The target is the mitotic checkpoint protein BUB3.3 from Arabidopsis thaliana.

Target sequence: MSGDRLEFENPIEDAVSRLRFSPQSNNLLVASWDSYLRLYDVESSSLSLELNSQAALLDCCFENESTSFTSGSDGFIRRYDLNAGTVDTIGRHDDISTSIVYSYEKGEVISTGFDEKIKFWDTRQRESLVFSTDAGGAVGCVTVSGNNLVVCVDASMHIYDLRNLDEAFQSYASQVEVPIRCITSVPYSRGYAVGSVDGRVAVDFPNTSCSSEIKYSFRCHPKSRNGRLDGVCINAIEFSPCGSGTFVTGDNEGYVISWNAKSRRRLNELPRYSNSIASLAFDHTGELLAIASSHTYQDAKEKEEAPQVFIHRL

Starting nanobody (VHH), numbered sequentially along the chain: QVQLQESGGGLVQPGGSLRLSCAASGGTFSSYAMSWVRQAPGEGREWVSSIAWSGNKTVYADSVKGRFTIARDNVKNTLYLLMDSLKSDDTAVYYCAKHKYGIPWAYFDHWGQGTQVTVSS

This is the structural model for those sequences.
């Protein structure tokens, strides 16, 4: 196991669903099925707050240094005042809400869920819900980059133009052809990287006109590991913000592997973690990688040792 | 404490139909993702079907797809399994089960006592 383990006042008692670094600091959000949102100051190695809610938290995001949001198993969208240490509800989905992201282009929070809706929230408005549209199915994961929102429904990416939300989404079938478990935007192009439930990574370039942007896919664990490692779910995929093309994958067998998307090469593998890798996050400089070693409920054979969060220095 | 009670099982001929019910009490049924799971004699439990707590999403095992229908009534706090075109392979004890946290891929944290379905010629 690599990196410094974080300590919490209330130990994490169930799955970690999402780690997120602030885009401006080394503040780290930790969302958990145990209903706590935790804020950790990685630079000072101290827990800043733990806020309990009424449901398993499935995702989280920062708006800014003082405000964050969660989505949860009860469908409620919650806003957290990180300075005052308070939480309130701003709205809900009519089924579990699986993903929540913040769009700096729109200044809005975007949530998705199993009610097959994408909901847009602007807490500067008297009525926080400002728009709702159909996702075309139950949403499993989401990414937002510039004016593009991508929601994943099974093996498809449903792509929305945030400037023209009245128009129907564009459906793009992923190369992996099985359910997409995680998605991230490629920071130097209009591409997307996805991790699948069966252990594949695909880098896709919907609507590209650039001849050098050629889609590809590969298995994270090659044939020499094909027995136990065949079909190992890729739970997390994240790019370093450095622009080098470096990204990391985390899987259900506890492996964190780094790759280069430009050279298509495997770079490094960290020592195996004791639980599945449930989430990964780079800090804004790319110098730190936060790693959640936690069960994910994706496999009945999965270990359920106490969830832990590590900070790996690059 | 959540309690689940199945009913509606019985003996049917091949090609016949049954409707199973699962009455839920002791909690908020409309916030539970629910499943049917069956167990044939001498075998392990086999997942049959799941339904999200809103009812918007249903999923079926390949062995029952097109023949079985899962449904829920959130006013009556009741889960249903409508079984058509029954085969001898469908003979089992059928259980309803609640998913932990209402999350449809989470493990089951509450089970009913089961109801026997027997399909024999």
């Amino acid at each position: 196991m690599s990196g410094d383990r974080l300590e919490f006042e209330n130990p994490i008692e169930d799955a970690v669903s999402r780690l997120r670094f602030s885009p401006q600091s080394n503040n780290l959000l930790v969302a958990s099925w145990d209903s706590y949102l935790r804020l950790y100051d990685v630079e000072s190695s101290s827990l800043s707050l733990e806020l309990n809610s009424q449901a398993a938290l499935l995702d989280c995001c920062f708006e800014n240094e003082s405000t964050s949001f969660t989505s949860g198993s009860d469908g409620f969208i919650r806003r957290y005042d990180l300075n005052a240490g308070t939480v309130d509800t701003i709205g809900r989905h009519d089924d579990i809400s699986t993903s929540i992201v913040y769009s700096y282009e729109k200044g809005e929070v975007i949530s998705t869920g199993f009610d097959e809706k994408i909901k847009f929230w602007d807490t500067r408005q008297r009525e926080s819900l400002v728009f709702s549209t159909d996702a075309g199915g139950a949403v499993g994961c989401v990414t937002v980059s510039g004016n593009n929102l991508v929601v994943c429904v099974d093996a498809s990416m449903h792509i929305y133009d945030l400037r023209n939300l009245d128009e129907a989404f564009q459906s793009y079938a992923s190369q992996v052809e099985v359910p997409i478990r995680c998605i991230t935007s490629v920071p130097y192009s209009r591409g997307y990287a996805v991790g699948s439930v069966d252990g594949r990574v695909a880098v896709d370039f919907p609507n590209t006109s650039c001849s050098s942007e050629i889609k590809y896919s590969f298995r994270c664990h090659p044939k020499s590991r094909n027995g136990r490692l065949d079909g190992v779910c890729i739970n997390a995929i994240e790019f370093s913000p450095c622009g080098s093309g470096t990204f990391v994958t985390g899987d259900n067998e506890g492996y964190v592997i780094s790759w280069n998307a430009k050279s298509r090469r495997r770079l490094n593998e960290l020592p195996r973690y004791s639980n599945s890798i449930a989430s990964l996050a780079f800090d804004h400089t790319g110098e730190l990688l936060a790693i959640a070693s936690s069960h994910t409920y994706q496999d009945a054979k999965e270990k359920e040792e106490a969830p832990q969060v590590f900070i790996h220095r690059l | 404490q959540v309690q689940l009670q199945e009913s509606g099982g019985g003996l049917v001929q091949p090609g016949g139909s049954l409707r199973l019910s699962c009455a839920a009490s002791g909690g908020t049924f409309s916030s539970y993702a629910m499943s049917w799971v069956r167990q044939a004699p001498g075998e392990g439990r086999e997942w049959v079907s799941s339904i999200a707590w809103s009812g918007n999403k249903t999923v079926y095992a390949d062995s029952v797809k097109g023949r079985f229908t899962i449904a829920r009534d959130n006013v009556k706090n009741t889960l249903y399994l409508l079984m058509d075109s029954l085969k001898s392979d469908d003979t089992a004890v059928y259980y309803c089960a609640k998913h932990k946290y209402g999350i449809p891929w989470a493990y089951f944290d509450h089970w009913g006592q089961g109801t026997q379905v027997t399909v024999s010629s």

The structures and outcomes described here are computed predictions, and none has been checked by experiment.

## Mutant 1: V59S

As I read the prediction, V59S is a large loss for binding. Binder V59, in CDR2, has no steady contact with the target, yet with serine there the model cannot place the nanobody confidently. The contacts do not explain this. One possibility is that a hydrophobic side chain here supports the local structure in a way that a small polar one cannot.

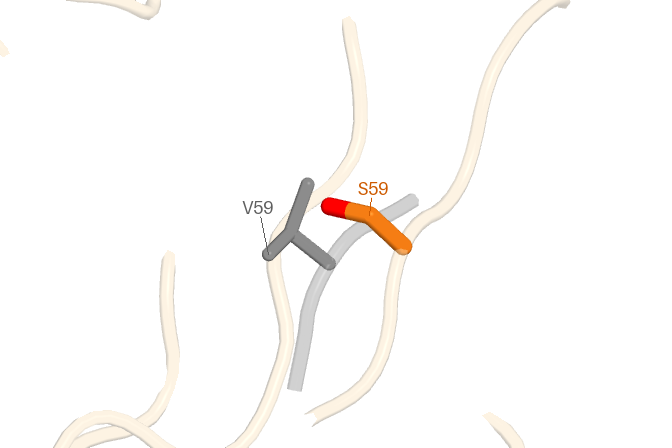
V59S, with the old side chain in gray and the new one in orange; target residues are blue in these close-ups, but none is near enough to appear here. Only one of the repeated predictions is pictured each time, with dashes for its possible hydrogen bonds; a bond that most other predictions lack is treated as absent in the text.

## Mutant 2: W53K

The computed verdict on W53K is strongly detrimental. In the starting design, W53 of CDR2 lies against target loop residues D94, D95 and I96 and hydrogen-bonds to D95. Lysine might seem a natural partner for those aspartates, but the mutant has no reliable binding mode. A positive charge on a flexible chain is probably a poor substitute for the broad, rigid indole ring.

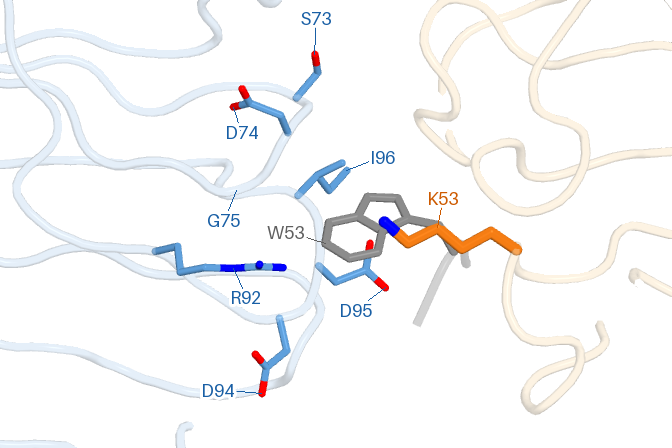
W53K beside target residues including D74, D94, D95 and I96.

## Mutant 3: V59L

Modelling places V59L about level with the current lead, which is still the starting design. Like valine, leucine makes no lasting contact with the target, although a salt bridge appears elsewhere, between binder K57 and target D154. Keeping position 59 hydrophobic seems enough to preserve the complex, but the substitution is not carried forward.

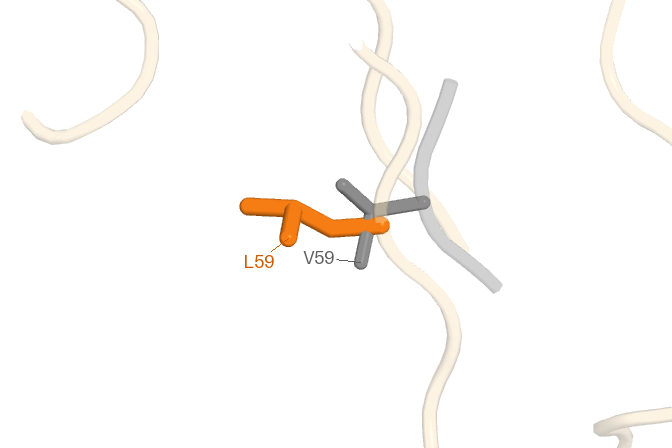
V59L, with no target residue close enough to be drawn.

## Mutant 4: V59F

V59F against the current lead, in predicted binding: a large advantage to the mutant. The new ring reaches F114 in a target loop, giving position 59 an aromatic partner and plausibly burying nonpolar surface that valine and leucine leave exposed.

The rest of the interface adjusts too. Binder W53 now touches target D74, and binder S54 hydrogen-bonds to the backbone of target D94, while binder Y107 loses its hydrogen bond to the backbone of target D299. This mutant becomes the current lead.

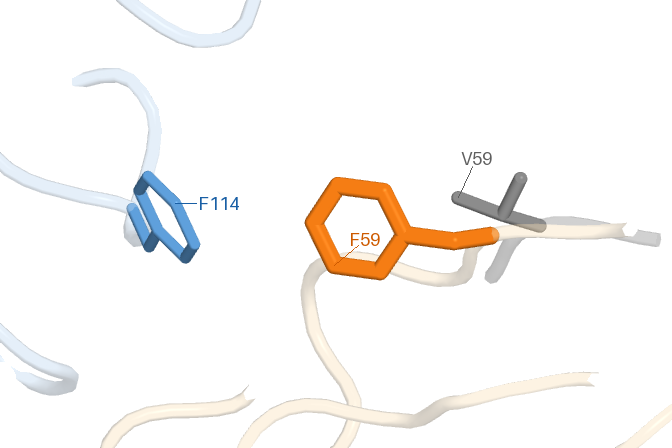
V59F beside target F114.

## Mutant 5: W53Y

The calculations indicate that W53Y strongly disfavors complex formation. In the current lead, W53 rests on target D74, D94 and D95, with hydrogen bonds to D95 and the backbone of S73. With tyrosine, the nanobody's placement becomes uncertain. Both side chains are aromatic and can donate a hydrogen bond, so the size and geometry of the indole probably matter.

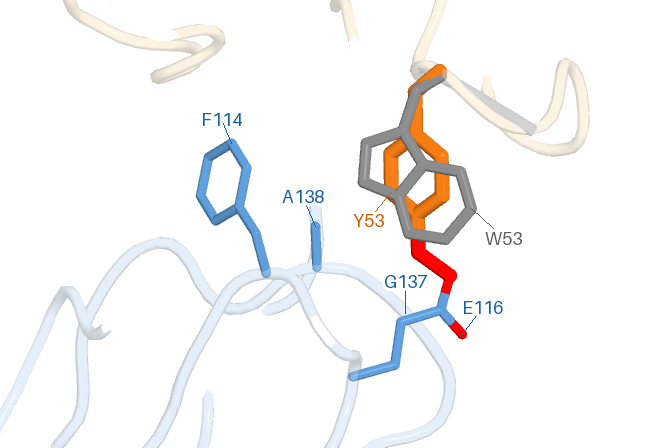
W53Y, with the old binder laid onto the new pose and target F114, E116, G137 and A138 drawn.

## Mutant 6: S54T

To my eye, the prediction for S54T is a heavy loss for binding. S54 in CDR2 sits against target D95, hydrogen-bonds to it through both side chain and backbone, and also bonds to the backbone of target D94. Threonine keeps the hydroxyl, yet no convincing complex emerges. Its extra methyl group may crowd this close fit or turn the hydroxyl away.

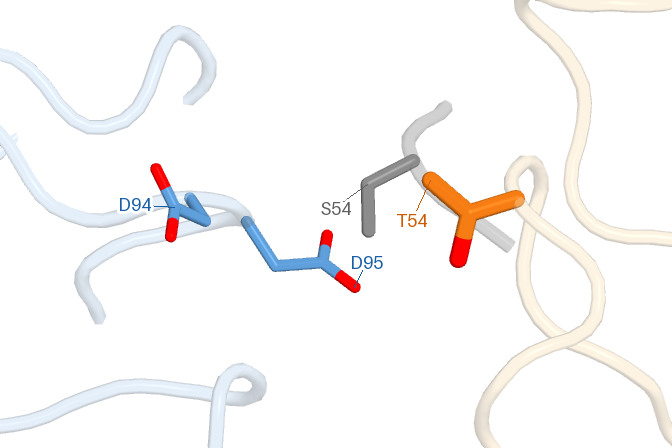
S54T beside target D94 and D95.

## Mutant 7: S54A

For S54A, the modelled verdict is severely detrimental. Alanine removes the hydroxyl that bonds to target D95, and the model again finds no dependable pose. Taken with the threonine result, this suggests that binder position 54 needs both a hydrogen-bonding group and very little bulk.

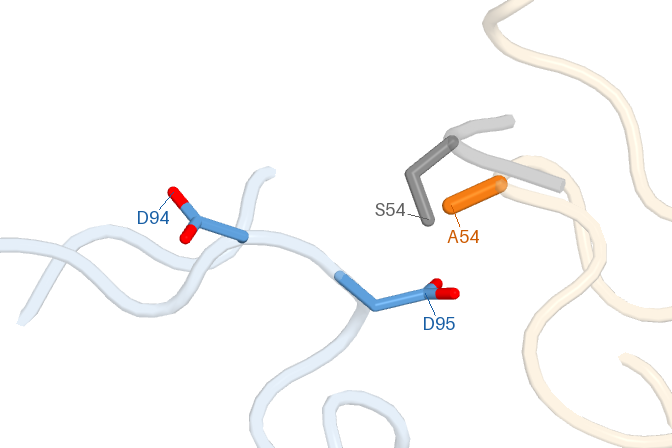
S54A beside target D94 and D95.

## Mutant 8: I103M

The prediction puts I103M far below the current lead. I103 in CDR3 nestles against target W33 and S73, whereas the methionine mutant cannot be positioned with confidence. Both residues are hydrophobic and similar in volume, so shape is the likely difference: branched isoleucine may fill this space better than a longer, more flexible chain.

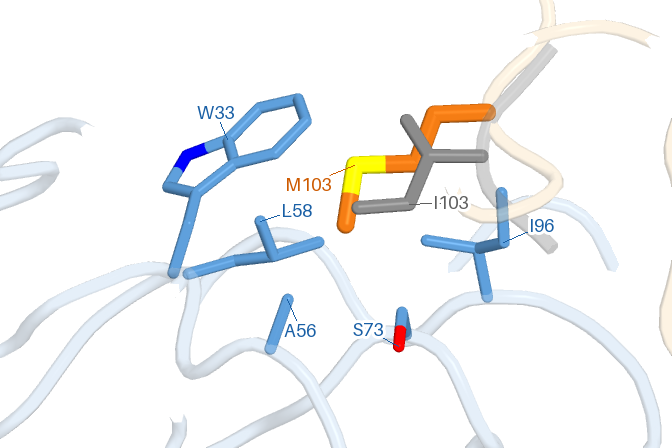
I103M among target W33, A56, L58, S73 and I96.

## Mutant 9: P104A

P104A against the current lead, in computed binding: roughly a tie. P104 in CDR3 contacts target I96 and F114, while alanine touches target W33 in a different pose of the nanobody. Because the pose changes, the tie does not show that proline is dispensable in the original arrangement. The current lead keeps P104.

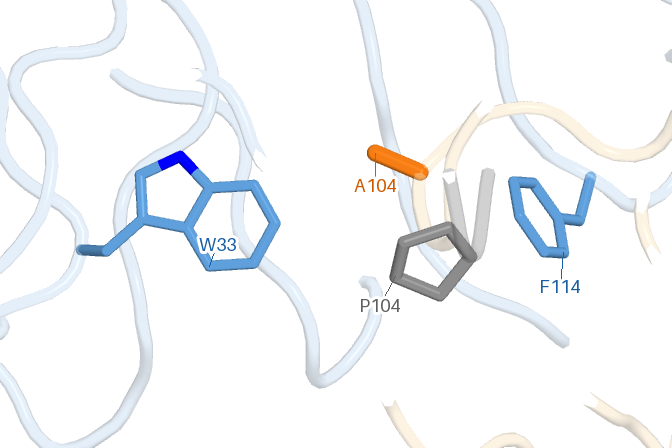
P104A, with the old binder laid onto the new pose and target W33 and F114 drawn.

## Mutant 10: A52S + Y107R

The calculations indicate that A52S + Y107R favors complex formation. In CDR2, A52 only grazes target D95 and F114, and serine adds a hydrogen bond to D95. In CDR3, Y107 lies against target Y297 and E304; arginine keeps the contact with Y297 and forms a salt bridge with E304.

Each substitution gives an acidic target residue a suitable partner, but neither is tested alone, so the credit cannot be divided. Both join V59F in the current lead.

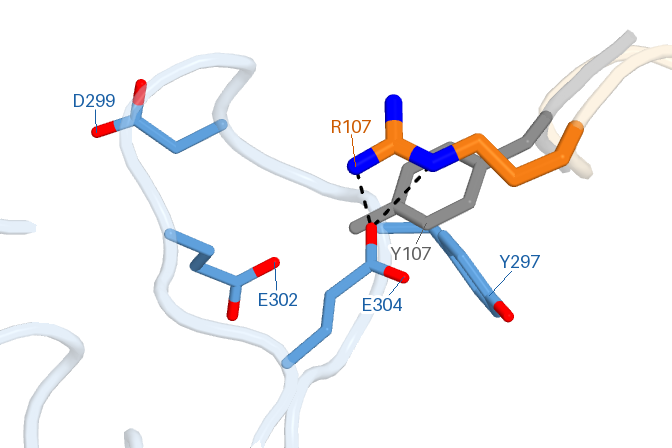
Y107R beside target Y297, D299, E302 and E304.

## Mutant 11: K57A

I read K57A as a slight predicted gain for binding. K57 in CDR2 touches target F114 and forms a salt bridge with E116 on a target strand. Alanine keeps the F114 contact and gives up the bridge, while binder R107 gains packing against target E304.

The contacts do not clearly explain the gain. The bridge may be worth little once the cost of desolvating and immobilizing lysine is paid. K57A is carried forward.

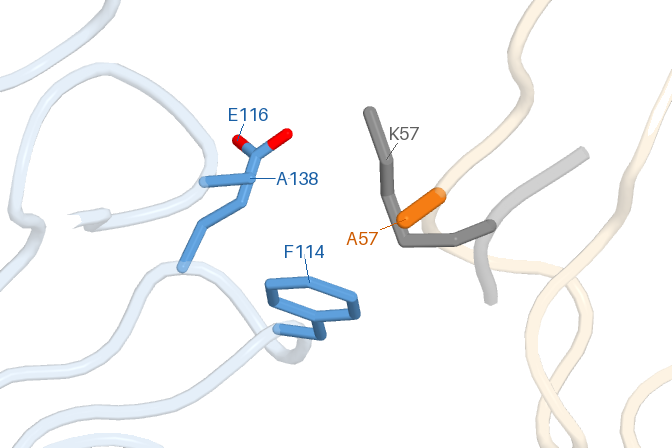
K57A beside target F114, E116 and A138.

## Mutant 12: W53Y + P104M

The computed verdict on W53Y + P104M is strongly detrimental. Tyrosine at binder position 53 still touches target D74, D95 and I96, but it loses D94, and its hydrogen bond moves from the backbone of target S73 to that of D74. Methionine at binder position 104 keeps target F114 but loses I96. Elsewhere, binder W105 picks up target L58.

W53Y is the natural suspect, since it fares badly alone in an earlier lead. P104M is never tested separately, however, and may contribute.

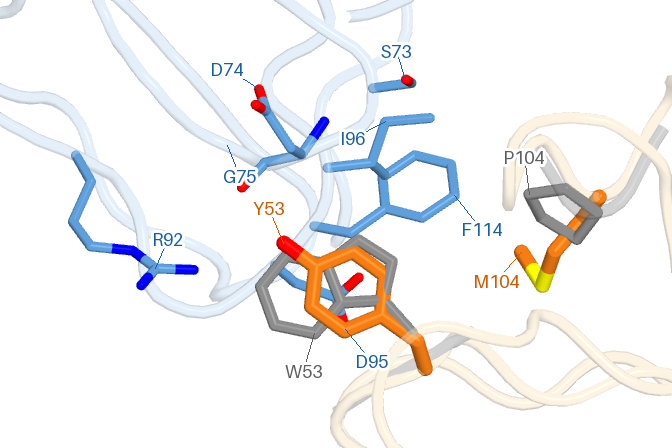
W53Y + P104M among target residues including S73, D74, D95, I96 and F114.

## Mutant 13: Y101F

Modelling ranks Y101F about level with the current lead. Removing the hydroxyl from this CDR3 residue costs a hydrogen bond to target D14, and binder P104 also loses touch with target F114. The ring still lies against target D14, W33 and A56, and the residue's backbone still bonds to target S73. These retained contacts seem to matter more than the hydroxyl. Y101 stays.

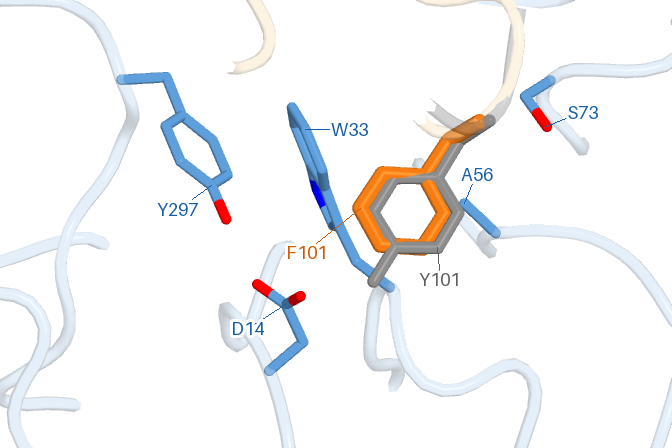
Y101F among target D14, W33, A56, S73 and Y297.

## Mutant 14: F59W

F59W against the current lead, in predicted binding: essentially a tie. Either ring at this CDR2 position rests on target F114, and the larger indole finds no additional partner. Phenylalanine appears to supply enough aromatic surface already, and it is retained.

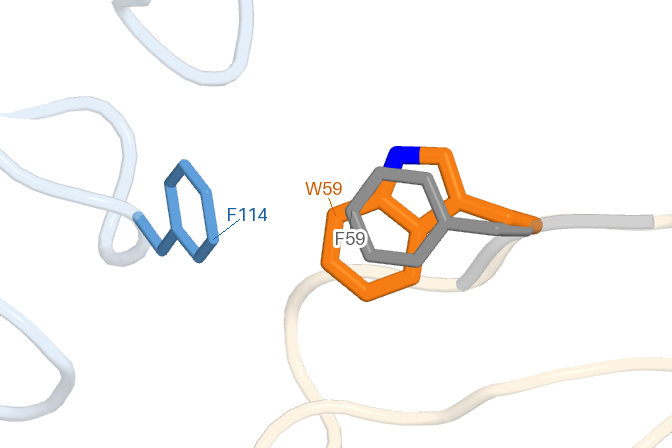
F59W beside target F114.

## The final design and the target's preferences

The best design overall is mutant 11, which carries A52S + K57A + V59F + Y107R. Its interface is modelled with confidence, and its predicted binding is far better than that of the starting design.

Final sequence: QVQLQESGGGLVQPGGSLRLSCAASGGTFSSYAMSWVRQAPGEGREWVSSISWSGNATFYADSVKGRFTIARDNVKNTLYLLMDSLKSDDTAVYYCAKHKYGIPWARFDHWGQGTQVTVSS

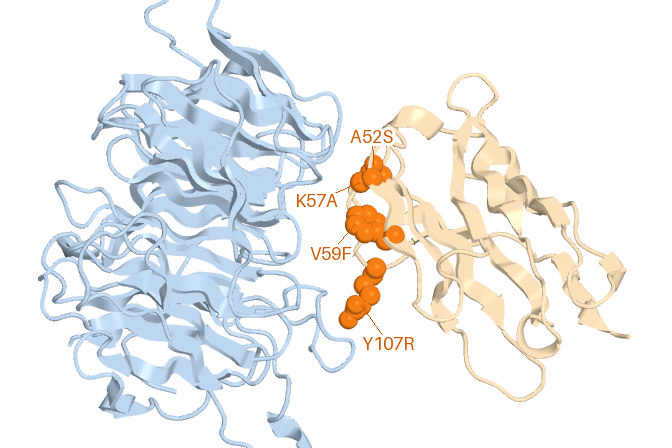
The whole final complex, with the target in pale blue, the binder in pale orange and the side chains that differ from the start as orange spheres.

Around target D94 and D95, the predictions favor a closely fitted CDR2, with tryptophan at binder position 53 and serine at 54. Beside target F114, they favor an aromatic ring at binder position 59, where phenylalanine and tryptophan do about equally well, and they slightly prefer alanine to lysine at 57. Binder N56, which is never varied, bonds to the backbone of target F114 and touches D115.

In CDR3, the favored design covers target W33 with Y101, I103, W105 and A106, while P104 and W105 meet target F114. Isoleucine is preferred to methionine at binder position 103, and the ring at 101 serves with or without its hydroxyl. Arginine at 107, facing target E304, is favored in combination with serine at 52, facing target D95.

The predictions argue against serine at binder position 59, lysine or tyrosine at 53, threonine or alanine at 54, and methionine at 103. Several of these look conservative on paper, but at positions 53, 54 and 103 this target appears to want a particular shape as well as a particular chemistry.